User: How does a binder grip a surface where greasy side chains lie among charges and hydroxyl groups? That is the problem on this helix-and-strand face of a transcription regulator AsnC/Lrp ligand binding domain-containing protein from Nitrososphaerota.

Target: MPGAYVMVNTLPGMEKPVLDEIAQIPGVVSVEGVYGEFDLIVRIEVPVGNTVDFVINKLRKVSGIKSTRTVSTIDGERKSGTGMDYLGPPSD

Starting minibinder: SMTEEERREEEYLRLLEELGIFIADLAKGESSAISNRILRIYRRLRDPKMSSRKRKKILRDMRKMVFKNIDIPDPEERERLKRLFEEVIGVL

A model of the two together, with the target as the first chain:
């Protein structure tokens, strides 16, 4: 599936409203709050060549976004995990 | 198997998308006429019927417009944008 990951920083206190609004945009597969340099990670799946349009015309409509950093995924180079849950180190 | 011309077109489109995404992320505060013009130019550059010579001319004009109208205070981002334009033009 062609698409991208969009890392998002929000204005302070806007993490939840921005997350909720992004989640409703057609083409968004998932949005998650994260720790670290960014506030949210967004997965989008849009036709090849439409990522630029999505960032400009869809994401820019969301009030409270401070910045974005977008990386396109390479079509056909994604694999779903097949492992079981990691349960931490074994107990004695 | 793919011809050399088809491989070159695929590489061009990949580099063009990287450039367009980088500009879209930088242009977040330019949501008016500049952002719409950037998107219109980007869509034209994706047209498979456009000649390499015309693509080069449009890309050089786009480069001038972007550096004139979008503030890029981070010198590493400014250098990366210059390199992206050079890379896209260089495969044409």
């Amino acid at each position: 599936m062609p698409g991208a990951y969009v890392m998002v920083n929000t204005l302070p206190g806007m993490e939840k409203p921005v997350l909720d609004e992004i989640a409703q945009i057609p083409g968004v597969v998932s949005v998650e709050g994260v720790y670290g340099e960014f506030d949210l990670i967004v997965r989008i799946e849009v036709p090849v060549g439409n990522t630029v349009d999505f960032v400009i015309n869809k994401l820019r409509k969301v009030s409270g976004i401070k910045s974005t950093r977008t990386v396109s995924t390479i079509d056909g180079e994604r694999k779903s995990g097949t492992g079981m849950d990691y349960l931490g180190p074994p107990s004695d | 198997s793919m011809t050399e011309e088809e491989r070159r077109e695929e590489e061009y489109l990949r580099l063009l998308e990287e450039l367009g995404i980088f500009i879209a992320d930088l242009a977040k505060g330019e949501s008016s006429a500049i952002s719409n013009r950037i998107l219109r130019i980007y869509r034209r550059l994706r047209d498979p019927k456009m000649s390499s010579r015309k693509r080069k001319k449009i890309l050089r004009d786009m480069r001038k417009m972007v550096f004139k109208n979008i503030d890029i205070p981070d010198p590493e981002e400014r250098e990366r944008l210059k390199r992206l334009f050079e890379e896209v033009i260089g495969v044409l």

Model: It has to cover the nonpolar groups while giving partners to polar groups that lose their water. Here, the binder's first helix sets Ala24 against target Val55 and Ile56, while its Asp25 hydrogen-bonds to target Thr68 and Thr70. Its second helix rests Leu39 and Tyr42 on target Val52. All the structures and outcomes we discuss come from computation, not from measurement.

User: What does E77D do in the binder's fourth helix?

Model: Predicted binding is about the same. Glu77 has no steady partner in the starting design, whereas the shorter aspartate forms a salt bridge with target Arg69. Such a pair may gain little if water already solvates both charges well. The starting design remains the current lead.

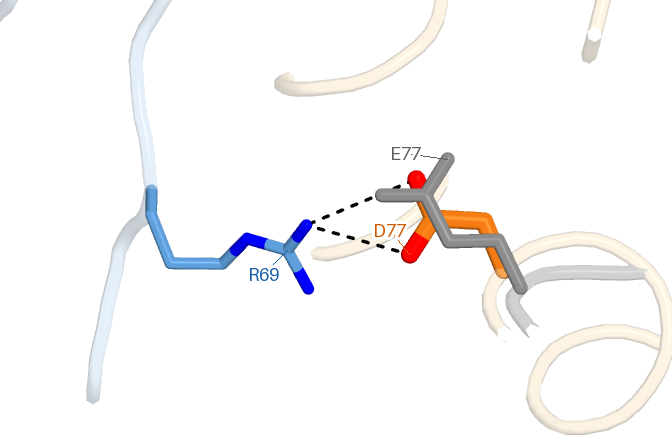
E77D is shown with target Arg69, the old side chain in gray, the new one in orange and the target residue in blue. Each close-up shows one of several predicted models, with close polar atoms joined by dashes; a bond that most other predictions lack is treated as absent in the text.

User: And M65F+E76R, in the third and fourth helices?

Model: The pair makes no real difference to predicted binding and is not kept. Neither position engages the target steadily, before or after. Binder Arg80 no longer sits near the like charge of target Arg69, but that brings no evident benefit.

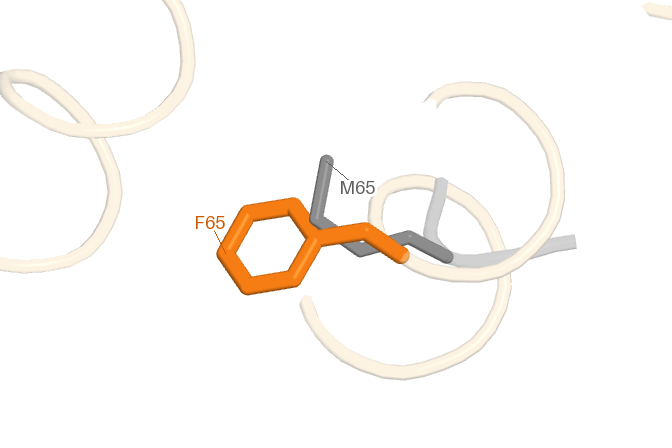
M65F is shown with no target residue close enough to draw.

User: What about G20Y+R46G, in the first and second helices?

Model: Predicted binding is far weaker. In the current lead, Gly20 just grazes target Val52, and Arg46 lies against target Gly49. The new design cannot be placed reliably on the target, so its contacts are unknown. Tyrosine may be too large for the space over glycine, and a new glycine may loosen the second helix, but this design cannot separate the two.

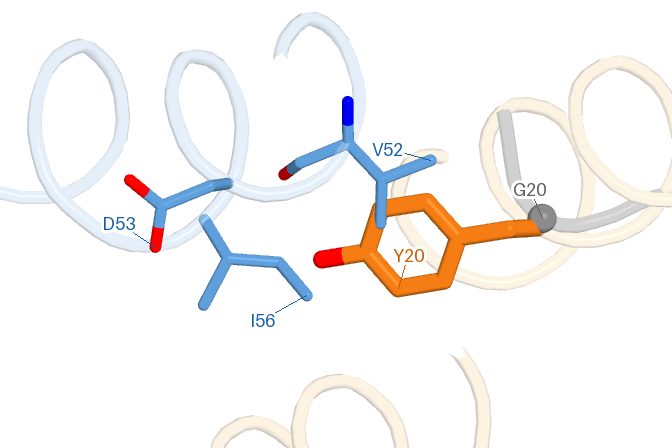
G20Y is laid onto the earlier design's pose, beside target Val52, Asp53 and Ile56.

User: How does K28F+V88A fare, in the first and fourth helices?

Model: It gives stronger predicted binding and becomes the current lead. Binder Lys28 leans on target Ser67, whereas Phe28 nestles among target Val55, Leu59, Arg60, Ile65 and Thr68. Binder Ser35 also settles against target Arg60. An aromatic ring suits this largely nonpolar pocket between helix and strand, and position 88 has no steady contact, so K28F is the likelier cause, though it is not isolated. Both mutations carry forward.

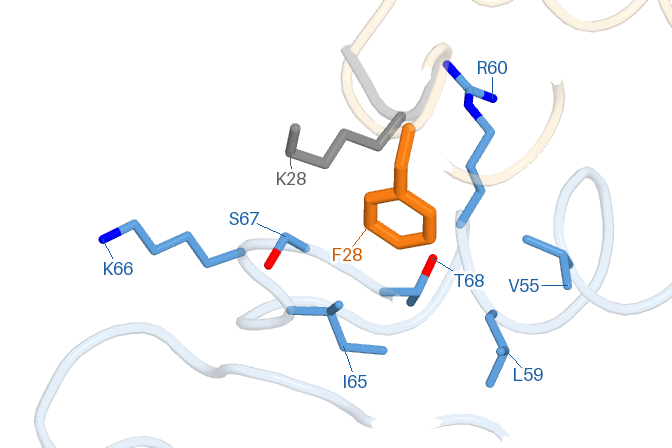
K28F is shown among target Val55, Leu59, Arg60, Ile65, Ser67 and Thr68.

User: What happens with S35W+R46T, both in the second helix?

Model: Binding is predicted to be much weaker. Binder Trp35 lies against target Ile56 and Arg60 but lacks the serine's hydrogen bond to Arg60, and binder Thr46 gives up target Gly49. Elsewhere, binder Ala24 loses target Ile56, while binder Glu17 gains a hydrogen bond to target Thr51. The indole may crowd the interface, although either mutation could contribute.

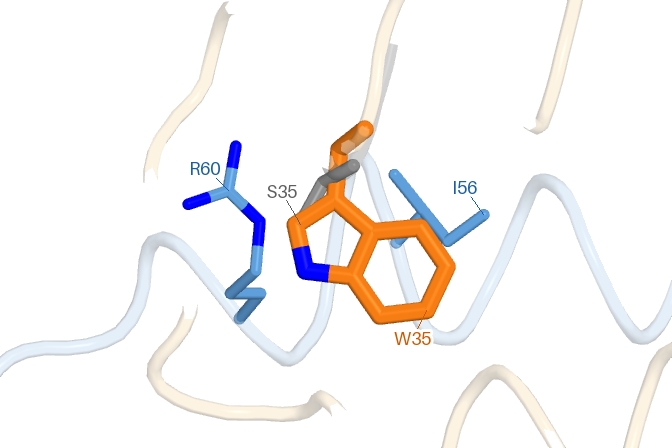
S35W is shown beside target Ile56 and Arg60.

User: And S32D, near the start of the second helix?

Model: Predicted binding is stronger. Binder Ser32 offers target Arg60 a hydrogen bond, while Asp32 forms salt bridges with both Arg60 and its neighbor Lys61. The backbone of binder Phe28 also gains a hydrogen bond to Arg60. A carboxylate complements these adjacent positive charges and may help hold the arginine in place. The current lead is now K28F+S32D+V88A.

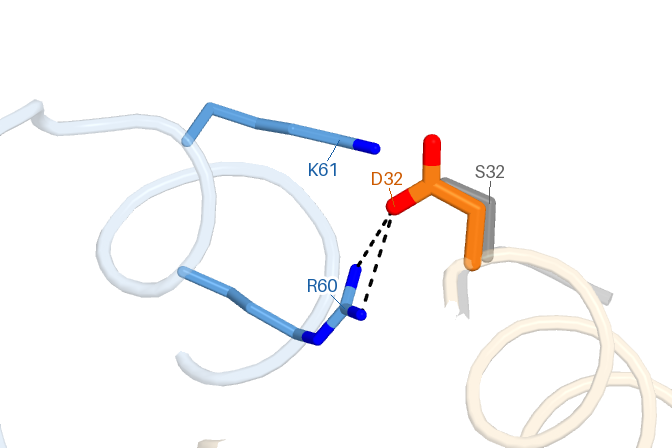
S32D is shown with target Arg60 and Lys61.

User: What does S52A do in the third helix?

Model: It leaves predicted binding essentially unchanged. Neither serine nor alanine makes lasting contact with the target, so the hydroxyl appears to have no job at the interface. The current lead stays.

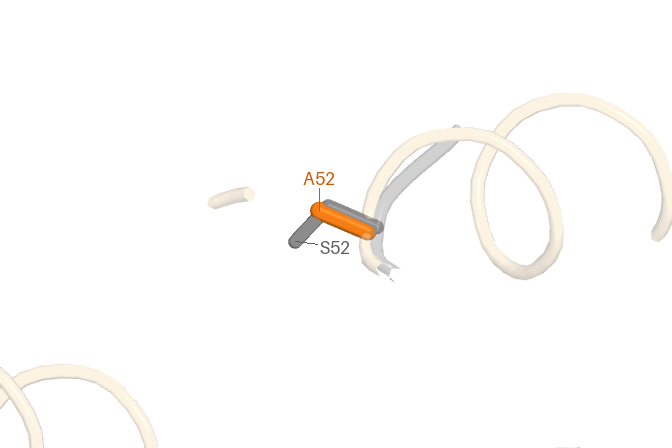
S52A is shown with no target residue near enough to include.

User: How about F28D+S35L?

Model: This design has far weaker predicted binding. Binder Asp28 touches only target Ser67, abandoning the pocket, and binder Leu35 meets target Ile56 instead of bonding to Arg60. The binder also loses the contact from Ala24 to target Val55 and the backbone hydrogen bond from Glu30 to target Arg60, while its Glu17 switches from target Ser72 to Thr51. A charge facing a greasy pocket and a hydrocarbon replacing a hydroxyl could both be costly.

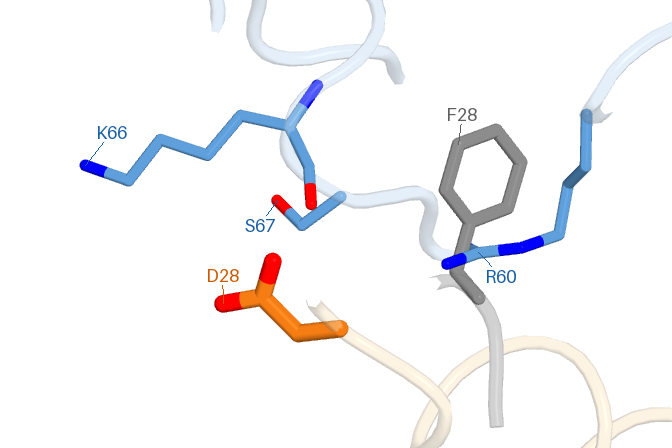
F28D is shown with target Arg60, Lys66 and Ser67, the old binder laid onto the new pose.

User: What comes of R43H, in the second helix?

Model: Predicted binding holds about level. The salt bridge from binder Arg43 to target Asp53 gives way to a histidine that touches and hydrogen-bonds to the same residue. Binder Tyr42 gains a hydrogen bond to the backbone of target Gly49, and binder Glu17 loses its bond to target Ser72. These exchanges may balance or may all be minor. Arg43 stays.

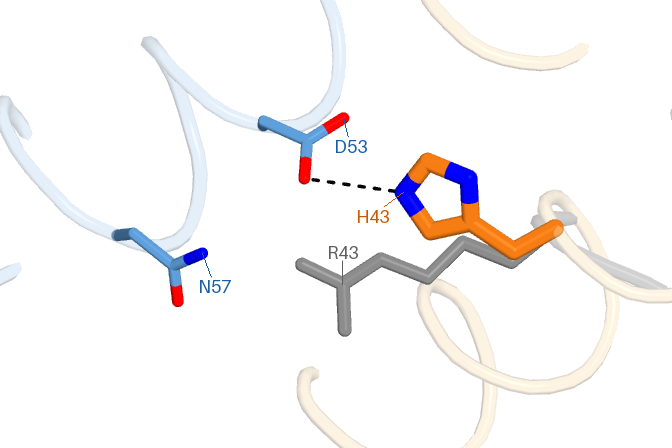
R43H is shown near target Asp53 and Asn57.

User: And F28I?

Model: There is little change in predicted binding. Binder Ile28 reaches only target Arg60 and Thr68, losing the rest of the pocket and the backbone hydrogen bond to Arg60. The contacts do not explain why this costs so little, though perhaps partial nonpolar cover is enough. The current lead keeps Phe28.

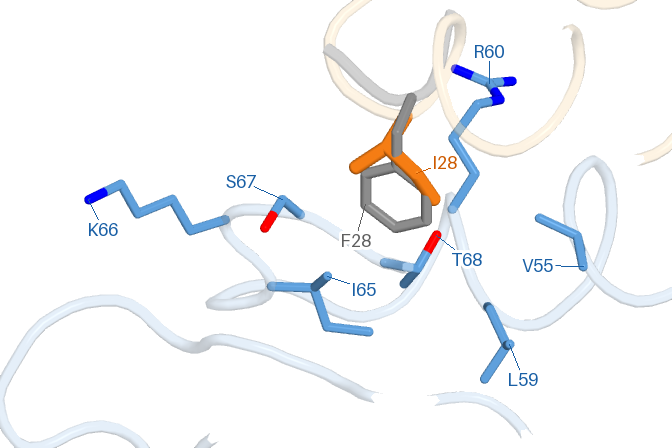
F28I is shown among target Val55, Leu59, Arg60, Ile65 and Thr68.

User: What does R43S do?

Model: Predicted binding stays comparable to the current lead's. Binder Ser43 loses the salt bridge to target Asp53 and makes nothing in its place, which suggests that the bridge contributes little. The mutation is not adopted.

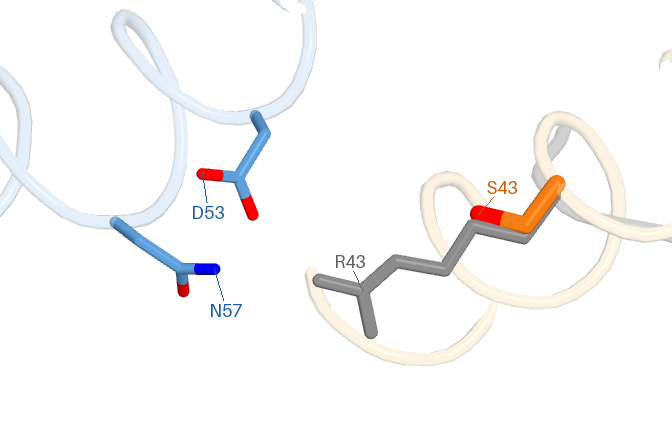
R43S is shown beside target Asp53 and Asn57.

User: What about D25Q, in the first helix?

Model: Predicted binding becomes much weaker. Binder Asp25 lies along target Thr68, Arg69 and Thr70, hydrogen-bonding to both threonines and to the backbone of Thr70. Gln25 still touches Thr68 and Arg69 but makes none of those bonds. The short carboxylate seems to fit this strand's donors in a way that a longer, neutral amide cannot.

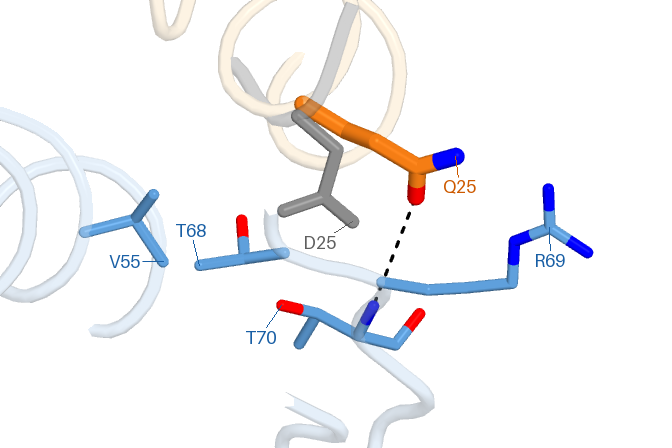
D25Q is shown with target Val55, Thr68, Arg69 and Thr70.

User: And E30R, in the loop after the first helix?

Model: The result is weaker predicted binding. Binder Glu30 hydrogen-bonds to target Arg60 through its backbone. With Arg30 that bond disappears, as does the one from the backbone of binder Phe28. Arginine has the same backbone atoms, so the effect is probably indirect: a positive charge near the target's arginine may shift it or the loop.

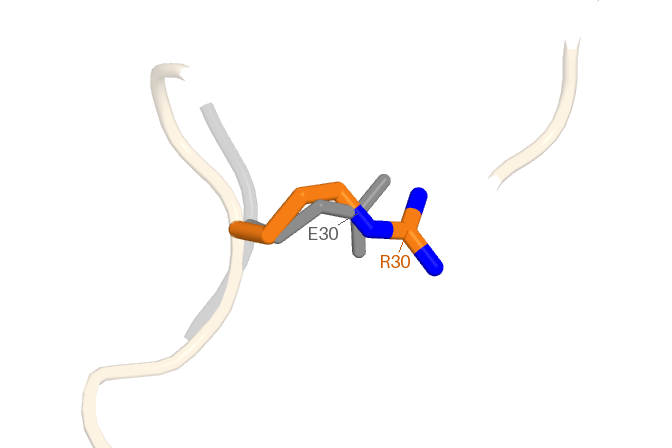
E30R is shown with no target residue within drawing distance.

User: How does R46S fare?

Model: It is roughly a tie in predicted binding, and Arg46 stays. Binder Ser46 loses the contact with target Gly49, and binder Glu17 its hydrogen bond to target Ser72. Since the arginine seems dispensable, suspicion in the earlier pairs moves toward G20Y and S35W, although glycine or threonine need not behave like serine in a helix.

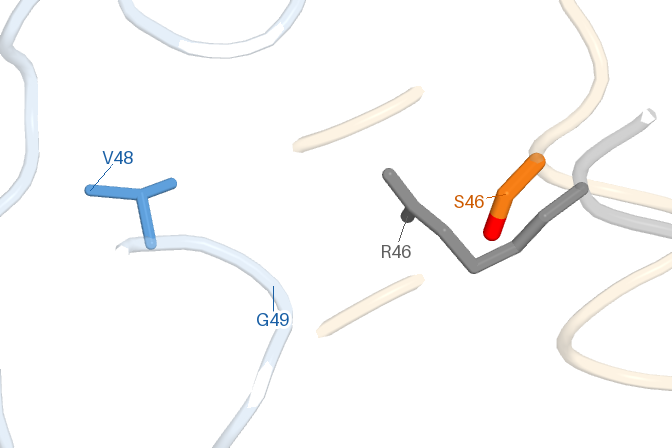
R46S is shown near target Val48 and Gly49.

User: What happens with S35Y?

Model: Predicted binding is far weaker. Like tryptophan, binder Tyr35 rests on target Ile56 and Arg60 without the serine's hydrogen bond, and the backbone of binder Phe28 loses its bond to Arg60 too. This time position 35 is isolated. All three larger replacements lose the serine's bond, suggesting that a small polar side chain both anchors the target's arginine and leaves it room.

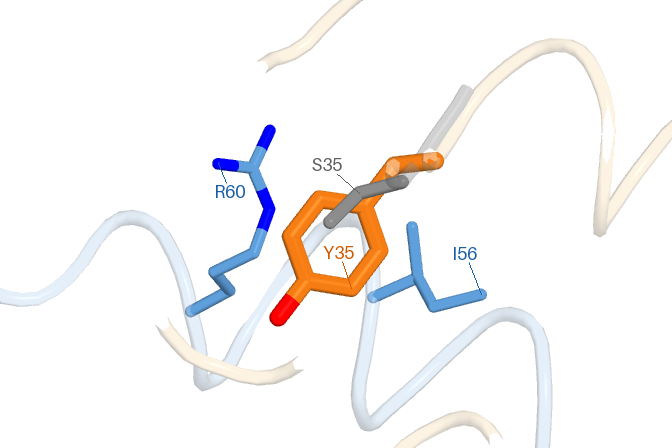
S35Y is shown against target Ile56 and Arg60.

User: And F28V+L84N, in the first and fourth helices?

Model: Predicted binding barely moves, so neither is kept. Binder Val28 retains only target Thr68, binder Ala24 gains contact with target Val52, and position 84 has no steady partner either way. As with isoleucine, a smaller nonpolar residue appears tolerable at binder position 28.

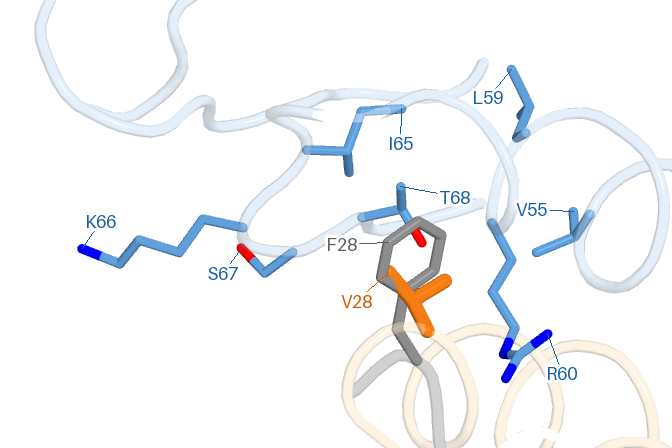
F28V is shown among target Val55, Leu59, Arg60, Ile65 and Thr68.

User: What about D25G+L39I, in the first and second helices?

Model: Much weaker binding is predicted. Binder Ile39 keeps leucine's contacts with target Val52, Asp53 and Ile56, but binder Gly25 hardly reaches target Thr68 and loses the hydrogen bonds to the strand. The bond from binder Glu17 to target Ser72 also goes. Given D25Q, the missing aspartate is the likely cause, though a cost from L39I cannot be excluded.

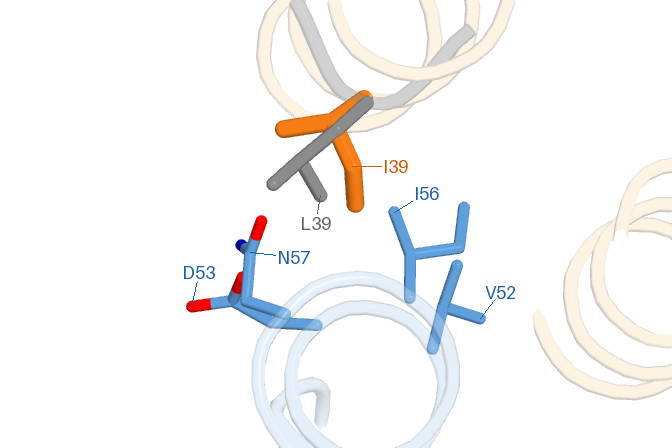
L39I is shown with target Val52, Asp53, Ile56 and Asn57.

User: What does R43E do?

Model: Predicted binding is much the same, and the current lead stands. Binder Glu43 replaces the salt bridge with a negative charge close to target Asp53. Water may screen the repulsion. With histidine, serine and glutamate all tolerated, this position seems to matter little.

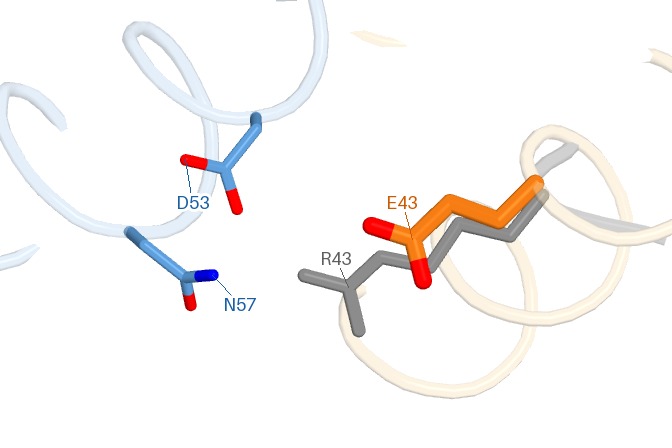
R43E is shown next to target Asp53 and Asn57.

User: And F28L+S31W, in the first helix and the following loop?

Model: Together they make predicted binding far weaker. Binder Leu28 has no stable hold on the pocket, and Trp31 only brushes target Arg60, to which the Ser31 backbone hydrogen-bonds in the current lead. Binder Glu30, Asp32 and Ser35 lose their bonds to that arginine as well. Since isoleucine and valine are tolerated at position 28, tryptophan distorting the loop is plausible, but leucine may share the blame.

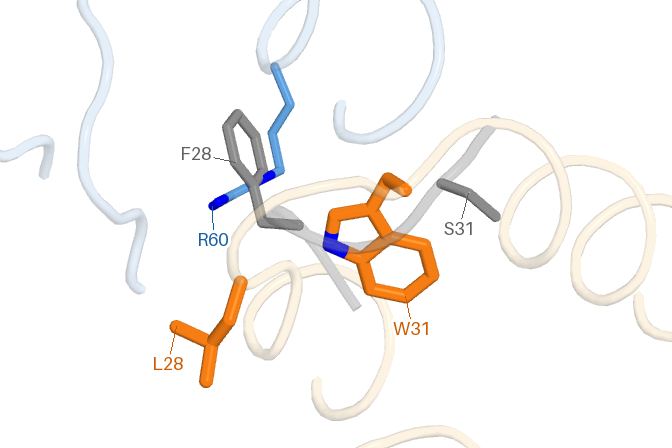
F28L+S31W is shown with target Arg60, the old binder laid onto the new pose.

User: Which design is best overall?

Model: It is K28F+S32D+V88A, with far stronger predicted binding than the starting design and a confidently modelled interface.

Final sequence: SMTEEERREEEYLRLLEELGIFIADLAFGESDAISNRILRIYRRLRDPKMSSRKRKKILRDMRKMVFKNIDIPDPEERERLKRLFEEAIGVL

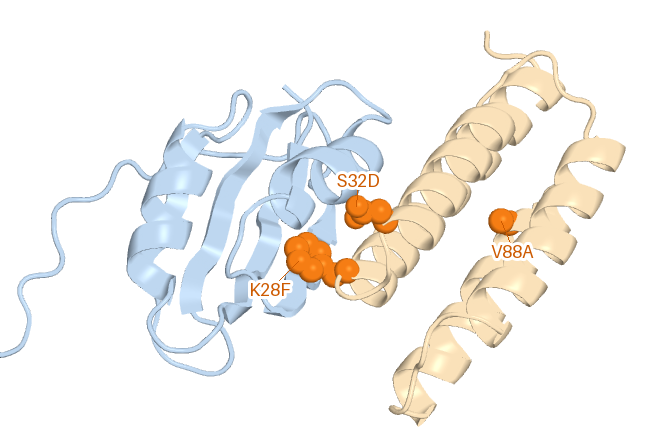
The final complex is shown with the target in pale blue, the binder in pale orange and the side chains that differ from the start as orange spheres.

User: So what does this target want from a binder?

Model: The predictions favor two polar anchors with nonpolar packing alongside. One anchor is binder Asp25, whose short carboxylate bonds to target Thr68 and Thr70. The other surrounds target Arg60 with the binder's backbone at positions 28, 30 and 31, a small hydroxyl at 35, and an aspartate at 32 that also reaches target Lys61.

At binder position 28 they favor a hydrophobic side chain, with phenylalanine reaching the most of the pocket and isoleucine serving about as well. Binder Ile21, Ala24, Leu39 and Tyr42 cover the target helix around Thr51, Val52, Val55 and Ile56, though none is tested alone. Binder positions 43 and 46 appear more forgiving.

The predictions argue against replacing binder Asp25, enlarging Ser35 or putting arginine at 30. With less certainty, because the mutations come in pairs, they also disfavor a charge at 28 and bulky aromatic rings at 20 or 31.